A minibinder for a Coriobacteriaceae anti-sigma factor antagonist

How does a small protein cover a surface that is partly charged and partly oily? This site, on an anti-sigma factor antagonist from Coriobacteriaceae, posed that problem. Its loops mixed acidic side chains with an isoleucine and a tyrosine, while its helices displayed leucines and a valine near an arginine. A binder had to shield the nonpolar groups from water without leaving the polar ones short of partners.

The target sequence, possibly one domain of the full protein, was: MDLGITKNPSPEAYTISITGEIDISNADALRSAIDLALEQPTEKVVLDFSQVSYIDSTGIGVLVGAAHHAADRERGFAVINAQPGVMRVAQLLGVAEEIGITAA

The starting binder, 81 residues long, was: PRRRRELLLVVVDPDPDVVRRRLEKHAGRPLEMYEVEEDGEPVREFRDADDGRVLYEAEFERDPVEGFPGYYNVYLVEDEN

Co-folded model of the target and the binder:
């Protein structure tokens, strides 16, 4: 299942709005979108999860990897507007602070 | 002694059919769901629909956070050979 991905680049924050369910079938697409954003001239990459209804541990792993890649490049990384269930998955896996994920 | 297993997924949903559907996507094949008890705790087994091998197990955990129905810890079951 393809994710909806909308990009809004800017020097202060490259924002990626994601729509759909994140799982093994599309985790690579999410990873690629973040990697491309980190190649752009921006101070941080921000994922807008307001339209993300589901994420599993595969998707969370992509976010953890993305946070680490951004840190390696001295860039900010955040996930914003997480719905309650998505936030809970990150909390149960113990990586919510590592990812920089915040609720809506 | 419990089979060796590795945590694969966490599914925040009380409906075990949601877990089965997520796992069928992961496995790429049909699964049958069975409820068993291990050490006095309910466990869901997800078996290959063709040969009956147990491929995954899921354990339901009540979520202490009000408003959440609970979640399944879903494990990949490893062969010992």
């Amino acid at each position: 299942m393809d994710l909806g991905i909308t990009k809004n680049p800017s020097p202060e924050a490259y924002t990626i709005s994601i729509t759909g369910e994140i799982d093994i079938s599309n985790a690579d697409a999410l990873r690629s979108a973040i990697d491309l954003a980190l190649e752009q001239p921006t101070e941080k990459v921000v994922l807008d999860f307001s339209q993300v209804s589901y994420i599993d541990s595969t998707g969370i792993g992509v976010l953890v990897g993305a946070a680490h890649h951004a840190a390696d490049r001295e860039r900010g990384f955040a996930v914003i507007n997480a719905q309650p269930g998505v936030m809970r998955v990150a909390q149960l896996l113990g990586v919510a602070e590592e990812i920089g994920i915040t609720a809506a | 002694p419990r089979r060796r297993r590795e945590l694969l997924l966490v599914v925040v949903d009380p409906d075990p059919d949601v877990v089965r559907r997520r796992l069928e996507k992961h496995a790429g094949r049909p699964l049958e769901m069975y409820e068993v008890e291990e050490d006095g705790e309910p466990v869901r087994e997800f078996r290959d629909a063709d040969d009956g091998r147990v491929l995954y197990e899921a354990e339901f955990e009540r979520d202490p956070v009000e408003g959440f129905p609970g979640y399944y810890n879903v494990y990949l079951v490893e062969d010992e050979n």

Every structure and outcome described here was computed, and none rests on a binding measurement.

In the starting model, the binder's first strand ran past target Asp56, Ser57, Leu92 and Leu93. Its first helix faced target Glu21, Asp23 and Ile24, and a later loop reached target Arg88. Each new design made two swaps in the working design, meaning the best binder up to that point.

Design 1 combined L9F and F68W. The binder's Leu9, in the first strand, had rested against target Asp56, and its loop residue Phe68 against target Pro84 and Arg88. Predicted binding was reduced, and the starting binder remained the working design. The variant could not be placed reliably on the target, so there were no new contacts to read. Both swaps added bulk, which may have been more than one of these positions could accommodate.

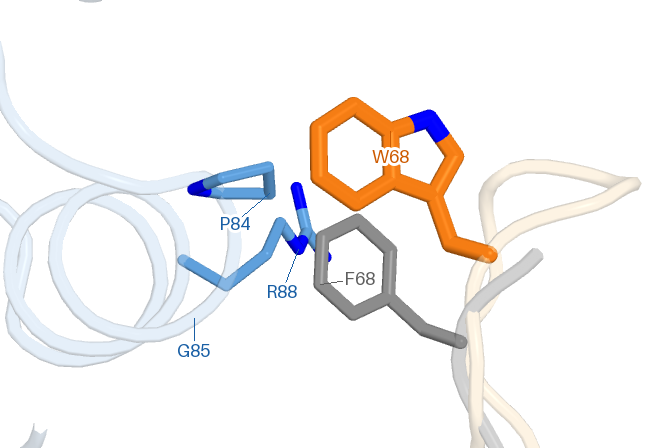
F68W is shown near target Pro84, Gly85 and Arg88, with the old side chain gray, the new one orange and the target's residues blue. Here and below, any dashes link polar atoms that lie close in one sampled model; the text counts only contacts that most of the models share.

Design 2 paired K25R with Y71E. Lys25, on the binder's first helix, had formed a salt bridge with target Asp23, while Tyr71, on its fifth strand, had leaned on target Leu92. The pair was computed to be unfavorable and was dropped. No trustworthy binding arrangement emerged. Arginine preserved a positive charge, whereas glutamate put an acid where a ring had met a leucine, so Y71E seemed the likelier cause.

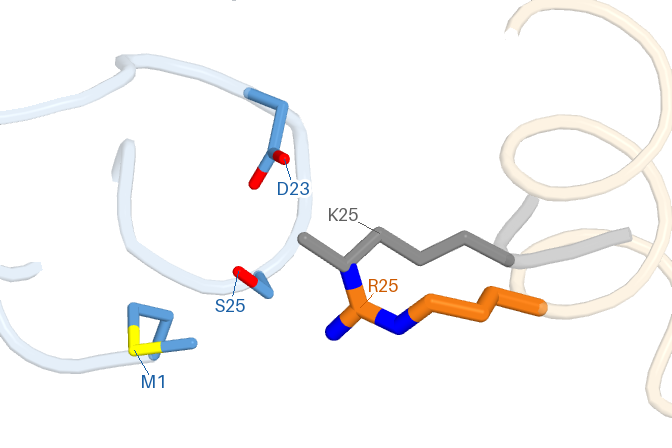
K25R is overlaid on the earlier design's pose, beside target Met1, Asp23 and Ser25.

Design 3 carried H26R and V65E. The binder's helical His26 had touched target Ile24, and its loop residue Val65 had lain against target Arg88. Predicted binding fell, and neither swap was kept. The model left the binder's position uncertain. A glutamate near an arginine can look attractive, but both swaps brought full charges into packing contacts, and the cost of drawing those charges out of water may have gone unpaid.

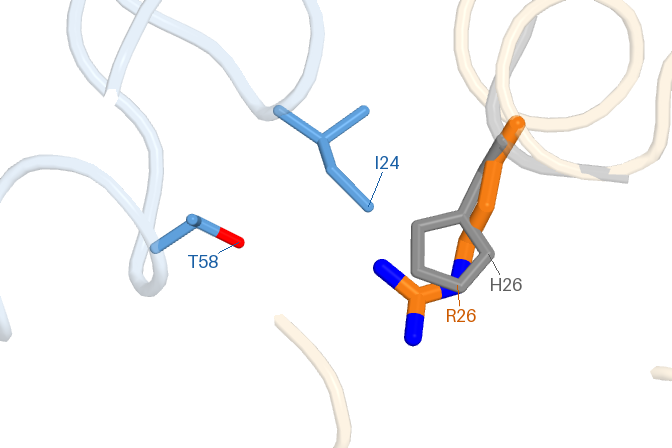
H26R is superimposed on the earlier design's pose, with target Ile24 and Thr58.

Design 4 introduced V10I and H26F. Val10, in the binder's first strand, had contacted target Leu92 and Leu93, and binder His26 had met target Ile24. Predicted binding was improved, and this became the working design. The binder shifted, so that its Ile10 now lay against target Ser57 and made hydrogen bonds with it, including a backbone-to-backbone one, while its Phe26 covered target Ile24. Binder Leu8 also reached that isoleucine and binder Arg22 gained a salt bridge to target Asp23, although binder Phe68 lost target Pro84. A nonpolar ring plausibly suited the isoleucine better than histidine had, and the backbone pairing may have steadied the strand, but neither swap could be credited alone.

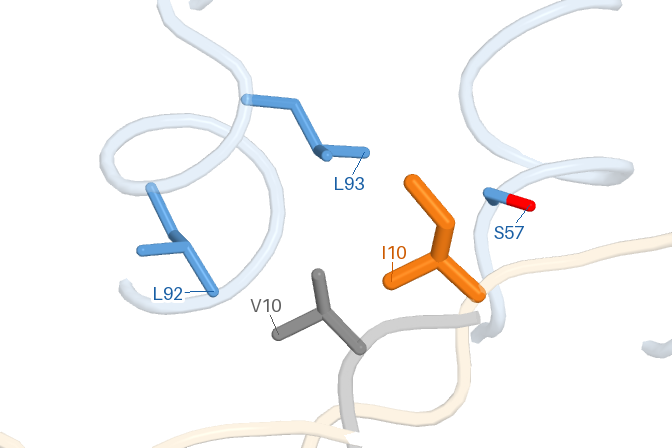
V10I is shown with target Ser57, Leu92 and Leu93.

Design 5 changed neighbors in the first strand, with L8F and L9D. Both binder leucines had touched target Ile24, and Leu9 had also met target Asp56. These swaps were computed to be unfavorable, so the leucines stayed. There was no dependable model of the complex. Aspartate would have removed nonpolar cover from the isoleucine and set one acid near another, a plausible penalty whatever the phenylalanine contributed.

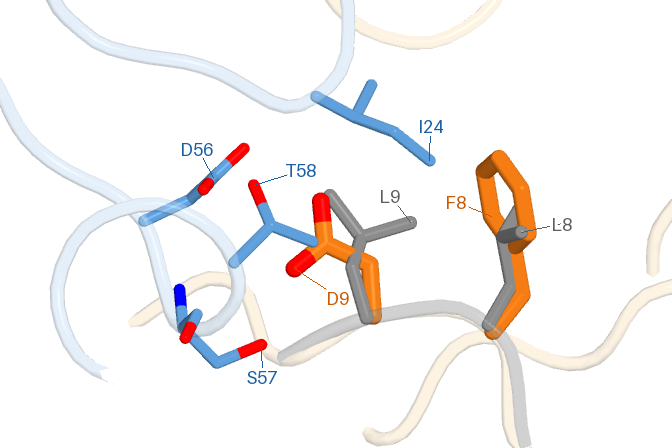
L9D and L8F are laid over the earlier design's pose, near target Ile24, Asp56, Ser57 and Thr58.

Design 6 joined L8V to Y71F. Binder Leu8 had sat against target Ile24, and binder Tyr71 against target Leu92. Predicted binding was reduced, leaving the working design in place. The binder's Phe71 kept the leucine contact, but its Val8 made a backbone hydrogen bond to target Ser57 instead of touching the isoleucine. The whole binder had moved: its Ile10 gave up target Ser57 for Leu92 and Leu93, and its Val12 met target Arg88. This resembled the starting arrangement, suggesting that the regained packing did not make up for the lost backbone pairing and isoleucine contact.

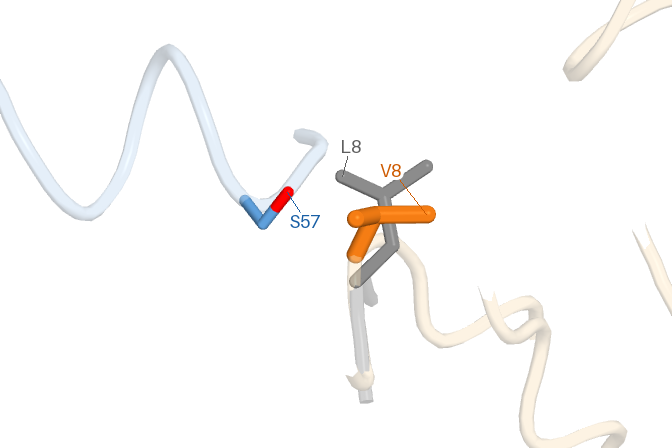
L8V is shown by target Ser57, with the old binder superimposed on the new pose.

Design 7 brought together F26I and F68Q. The two binder phenylalanines had rested on target Ile24 and Arg88, respectively. The result was computed to be strongly unfavorable, and both rings were retained. The variant found no well-defined position on the target. Flat rings can offer broad surfaces to an isoleucine or an arginine, and removing both probably weakened two separate parts of the interface.

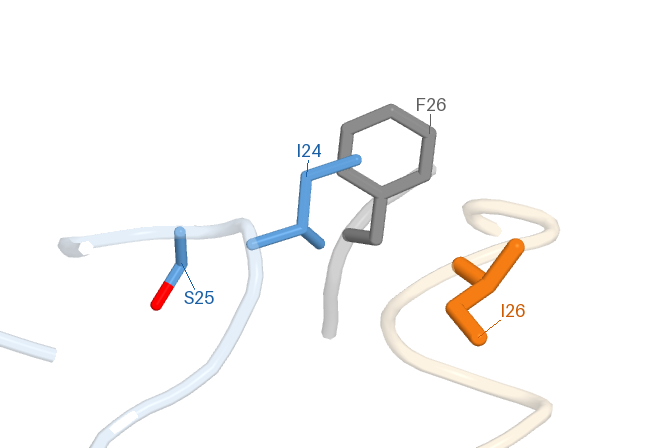
F26I is shown beside target Ile24 and Ser25.

Design 8 altered the first helix with K25T and F26V. In the working design, binder Lys25 had formed salt bridges with target Asp2 and Asp23 and touched target Ser25, while binder Phe26 had covered target Ile24. Predicted binding was greatly reduced, and the swaps were discarded. The modelled complex was too uncertain to interpret. Threonine and valine are short and branch close to the backbone, so they may have both fallen short of the target and destabilized the helix.

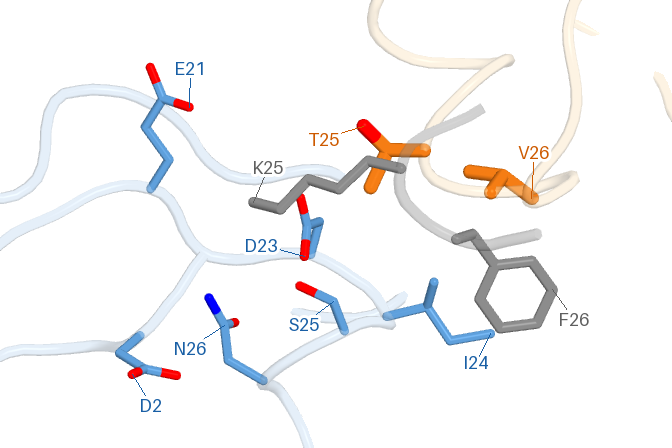
K25T and F26V are shown with target Asp2, Glu21, Asp23, Ile24, Ser25 and Asn26.

Design 9 made the swaps I10E and D63N. Binder Ile10 had held target Ser57 through packing and backbone hydrogen bonds, whereas the binder's loop residue Asp63 had only grazed target Leu92. This combination was computed to be highly unfavorable and went no further. No reliable contacts could be assigned. Suspicion fell mainly on the glutamate, since a charge would be hard to keep hydrated where two backbones came together.

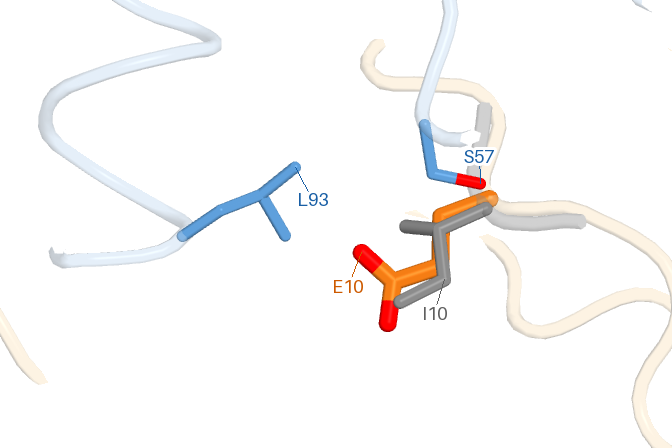
I10E is overlaid on the earlier design's pose, near target Ser57 and Leu93.

Design 10 combined L9I and R22Y. Binder Leu9 had contacted target Ile24 and Asp56. Arg22, on the binder's first helix, had made salt bridges to target Glu21 and Asp23 and lain against target Tyr54. Predicted binding dropped sharply, and the working design stood. The binder's placement was unresolved. Tyrosine could not replace the positive charge facing those acids, which was a likely cause, although the changed branching in the strand may also have mattered.

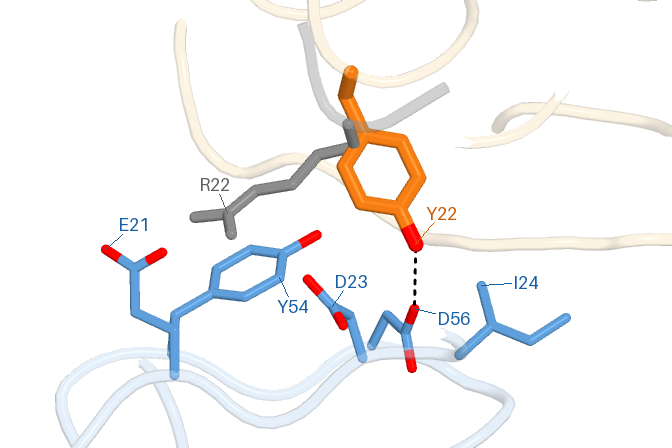
R22Y is shown among target Glu21, Asp23, Ile24, Tyr54 and Asp56.

Design 11 paired I10T with F26L. Binder Ile10 had lain along target Ser57, and binder Phe26 on target Ile24. A large reduction in predicted binding followed, so neither swap was carried forward. The model settled on no convincing arrangement. Threonine could in principle make the same backbone hydrogen bonds, and leucine was still nonpolar, so the loss suggested that side-chain size, shape or polarity mattered at one or both positions.

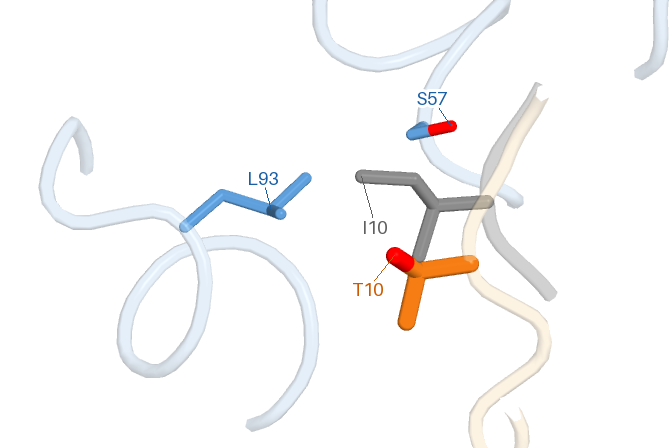
I10T is shown next to target Ser57 and Leu93.

Design 12 put I10F and F26Y at the same binder positions, where isoleucine had met target Ser57 and phenylalanine had met target Ile24. The pair was computed to be unfavorable and was set aside. New contacts could not be established with confidence. A ring in the strand may have crowded the paired backbones, or the tyrosine's hydroxyl may have lacked a partner.

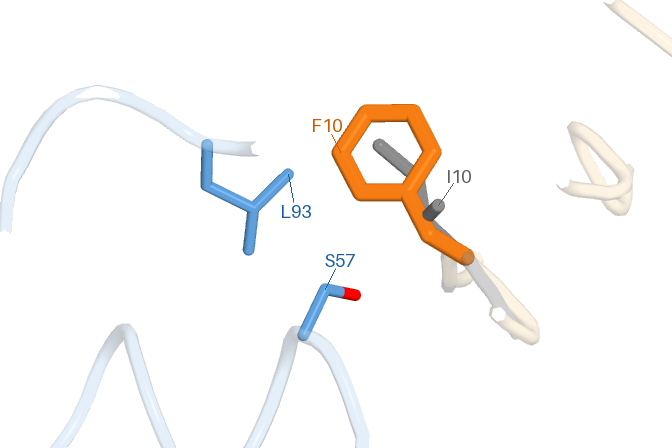
I10F is superimposed on the earlier design's pose, beside target Ser57 and Leu93.

Design 13 carried I10V, which restored the starting residue, and Y71M. Binder Ile10 had engaged target Ser57, and binder Tyr71 had pressed against target Leu92. Predicted binding was reduced, and the working design was retained. The variant had no clear docking position. Its failure to match the working design was consistent with isoleucine's extra carbon being useful, but exchanging a rigid ring for flexible methionine could equally have explained it.

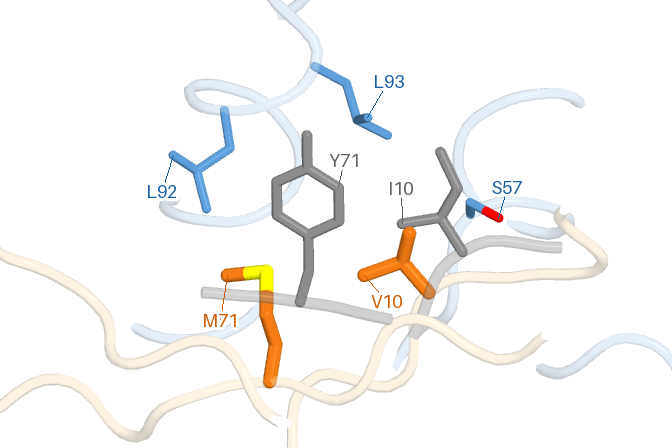
I10V and Y71M are shown with target Ser57, Leu92 and Leu93.

Design 14 introduced V11A and A27Q. Val11, in the binder's first strand, had only brushed target Tyr54, and Ala27, in its first helix, had made no consistent contact with the target. The swaps were computed to be favorable, and both entered the working design. Binder Ala11 just skimmed target Tyr54 and Asp56, and binder Gln27 had no lasting partner on the target. The gains appeared nearby, where the backbone of binder Val12 hydrogen-bonded to target Tyr54, and binder Asp13 both hydrogen-bonded to that tyrosine and lay against it. Meanwhile, binder Ile10 lost its packing against target Ser57, and binder Lys25 its salt bridge to target Asp23. The smaller alanine may have let the adjoining loop settle closer, though the swapped residues' own contacts did not explain the improvement.

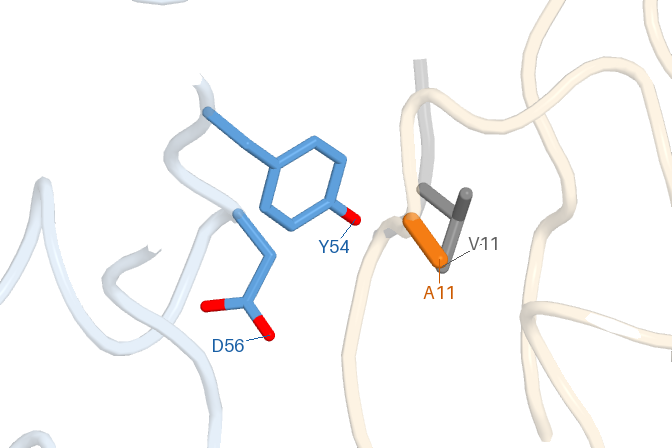
V11A is shown near target Tyr54 and Asp56.

Design 15 joined R22W to F68E. Binder Arg22 had paired with target Glu21 and Asp23 and touched target Tyr54, while binder Phe68 had rested against target Pro84 and Arg88. Predicted binding was severely reduced, and both swaps were rejected. No credible complex was obtained. As in design 10, an aromatic residue had displaced the charge facing the acidic loop, a likely cost. Any attraction between the new glutamate and the target's arginine was evidently too little to compensate.

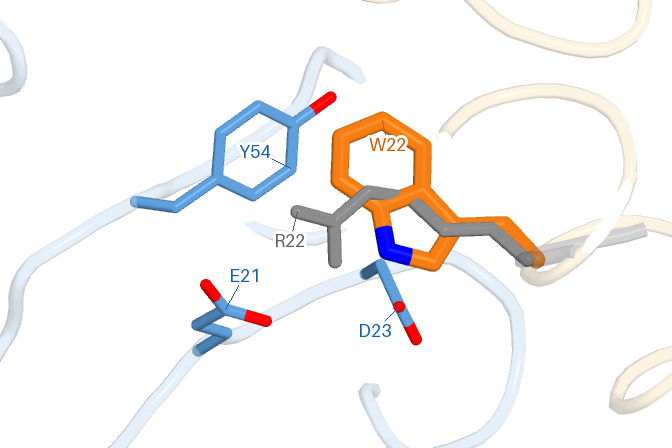
R22W is laid over the earlier design's pose, with target Glu21, Asp23 and Tyr54.

Design 16 combined V12F and K25R. The binder's loop residue Val12 had touched target Val89 and made a backbone hydrogen bond to target Tyr54. Binder Lys25 had contacted target Met1 and Ser25 and formed a salt bridge with target Asp2. Predicted binding was greatly improved, making this the working design. Binder Phe12 kept the hydrogen bond and spread across target Asp56, Val89, Leu92 and Leu93, and binder Ile10 regained its packing against target Ser57. Binder Arg25 retained only the contact with target Met1. The contacts suggested that the ring had filled a nonpolar patch too large for valine, although the two swaps were never separated.

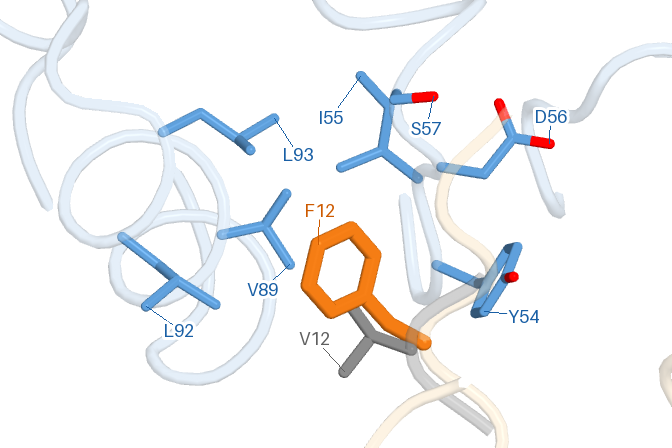
V12F is shown among target Tyr54, Ile55, Asp56, Ser57, Val89, Leu92 and Leu93.

Design 16 was the best overall, with a confidently modelled interface and predicted binding far better than that of the starting binder. It had accumulated V10I, V11A, V12F, K25R, H26F and A27Q.

Its sequence was: PRRRRELLLIAFDPDPDVVRRRLERFQGRPLEMYEVEEDGEPVREFRDADDGRVLYEAEFERDPVEGFPGYYNVYLVEDEN

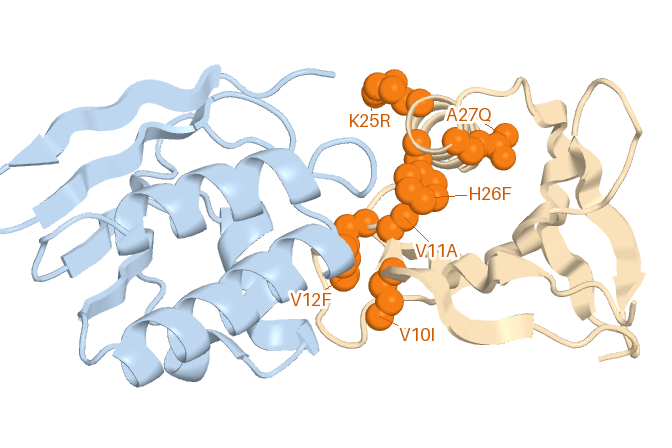
The whole final complex is shown with the target pale blue, the binder pale orange and the side chains that differ from the start as orange spheres.

So what did this target want from a binder? At the center, the predictions favored a strand whose backbone paired with target Ser57, with isoleucine at binder position 10. On one side, they favored a large nonpolar ring at binder position 12, covering target Val89, Leu92 and Leu93, with binder Tyr71 also meeting Leu92. On the other, they favored binder Leu8, Leu9 and Phe26 gathered around target Ile24. A small residue at binder position 11 accompanied hydrogen bonds from the following loop, including Asp13, to target Tyr54.

Around that center, the predictions favored keeping binder Arg22 opposite target Glu21 and Asp23, and meeting target Arg88 with a salt bridge from binder Asp63 and packing from binder Val65 and Phe68. They disfavored designs that put acids at the binder's packing positions 9, 10, 65, 68 or 71, traded its Arg22 for an aromatic residue, or shrank its Phe26. Added bulk was not a general remedy, since designs with new or larger rings at binder positions 8, 9, 10 or 68 also fared worse. Because every swap came with a partner, each of these single-position preferences remained an inference from the predictions.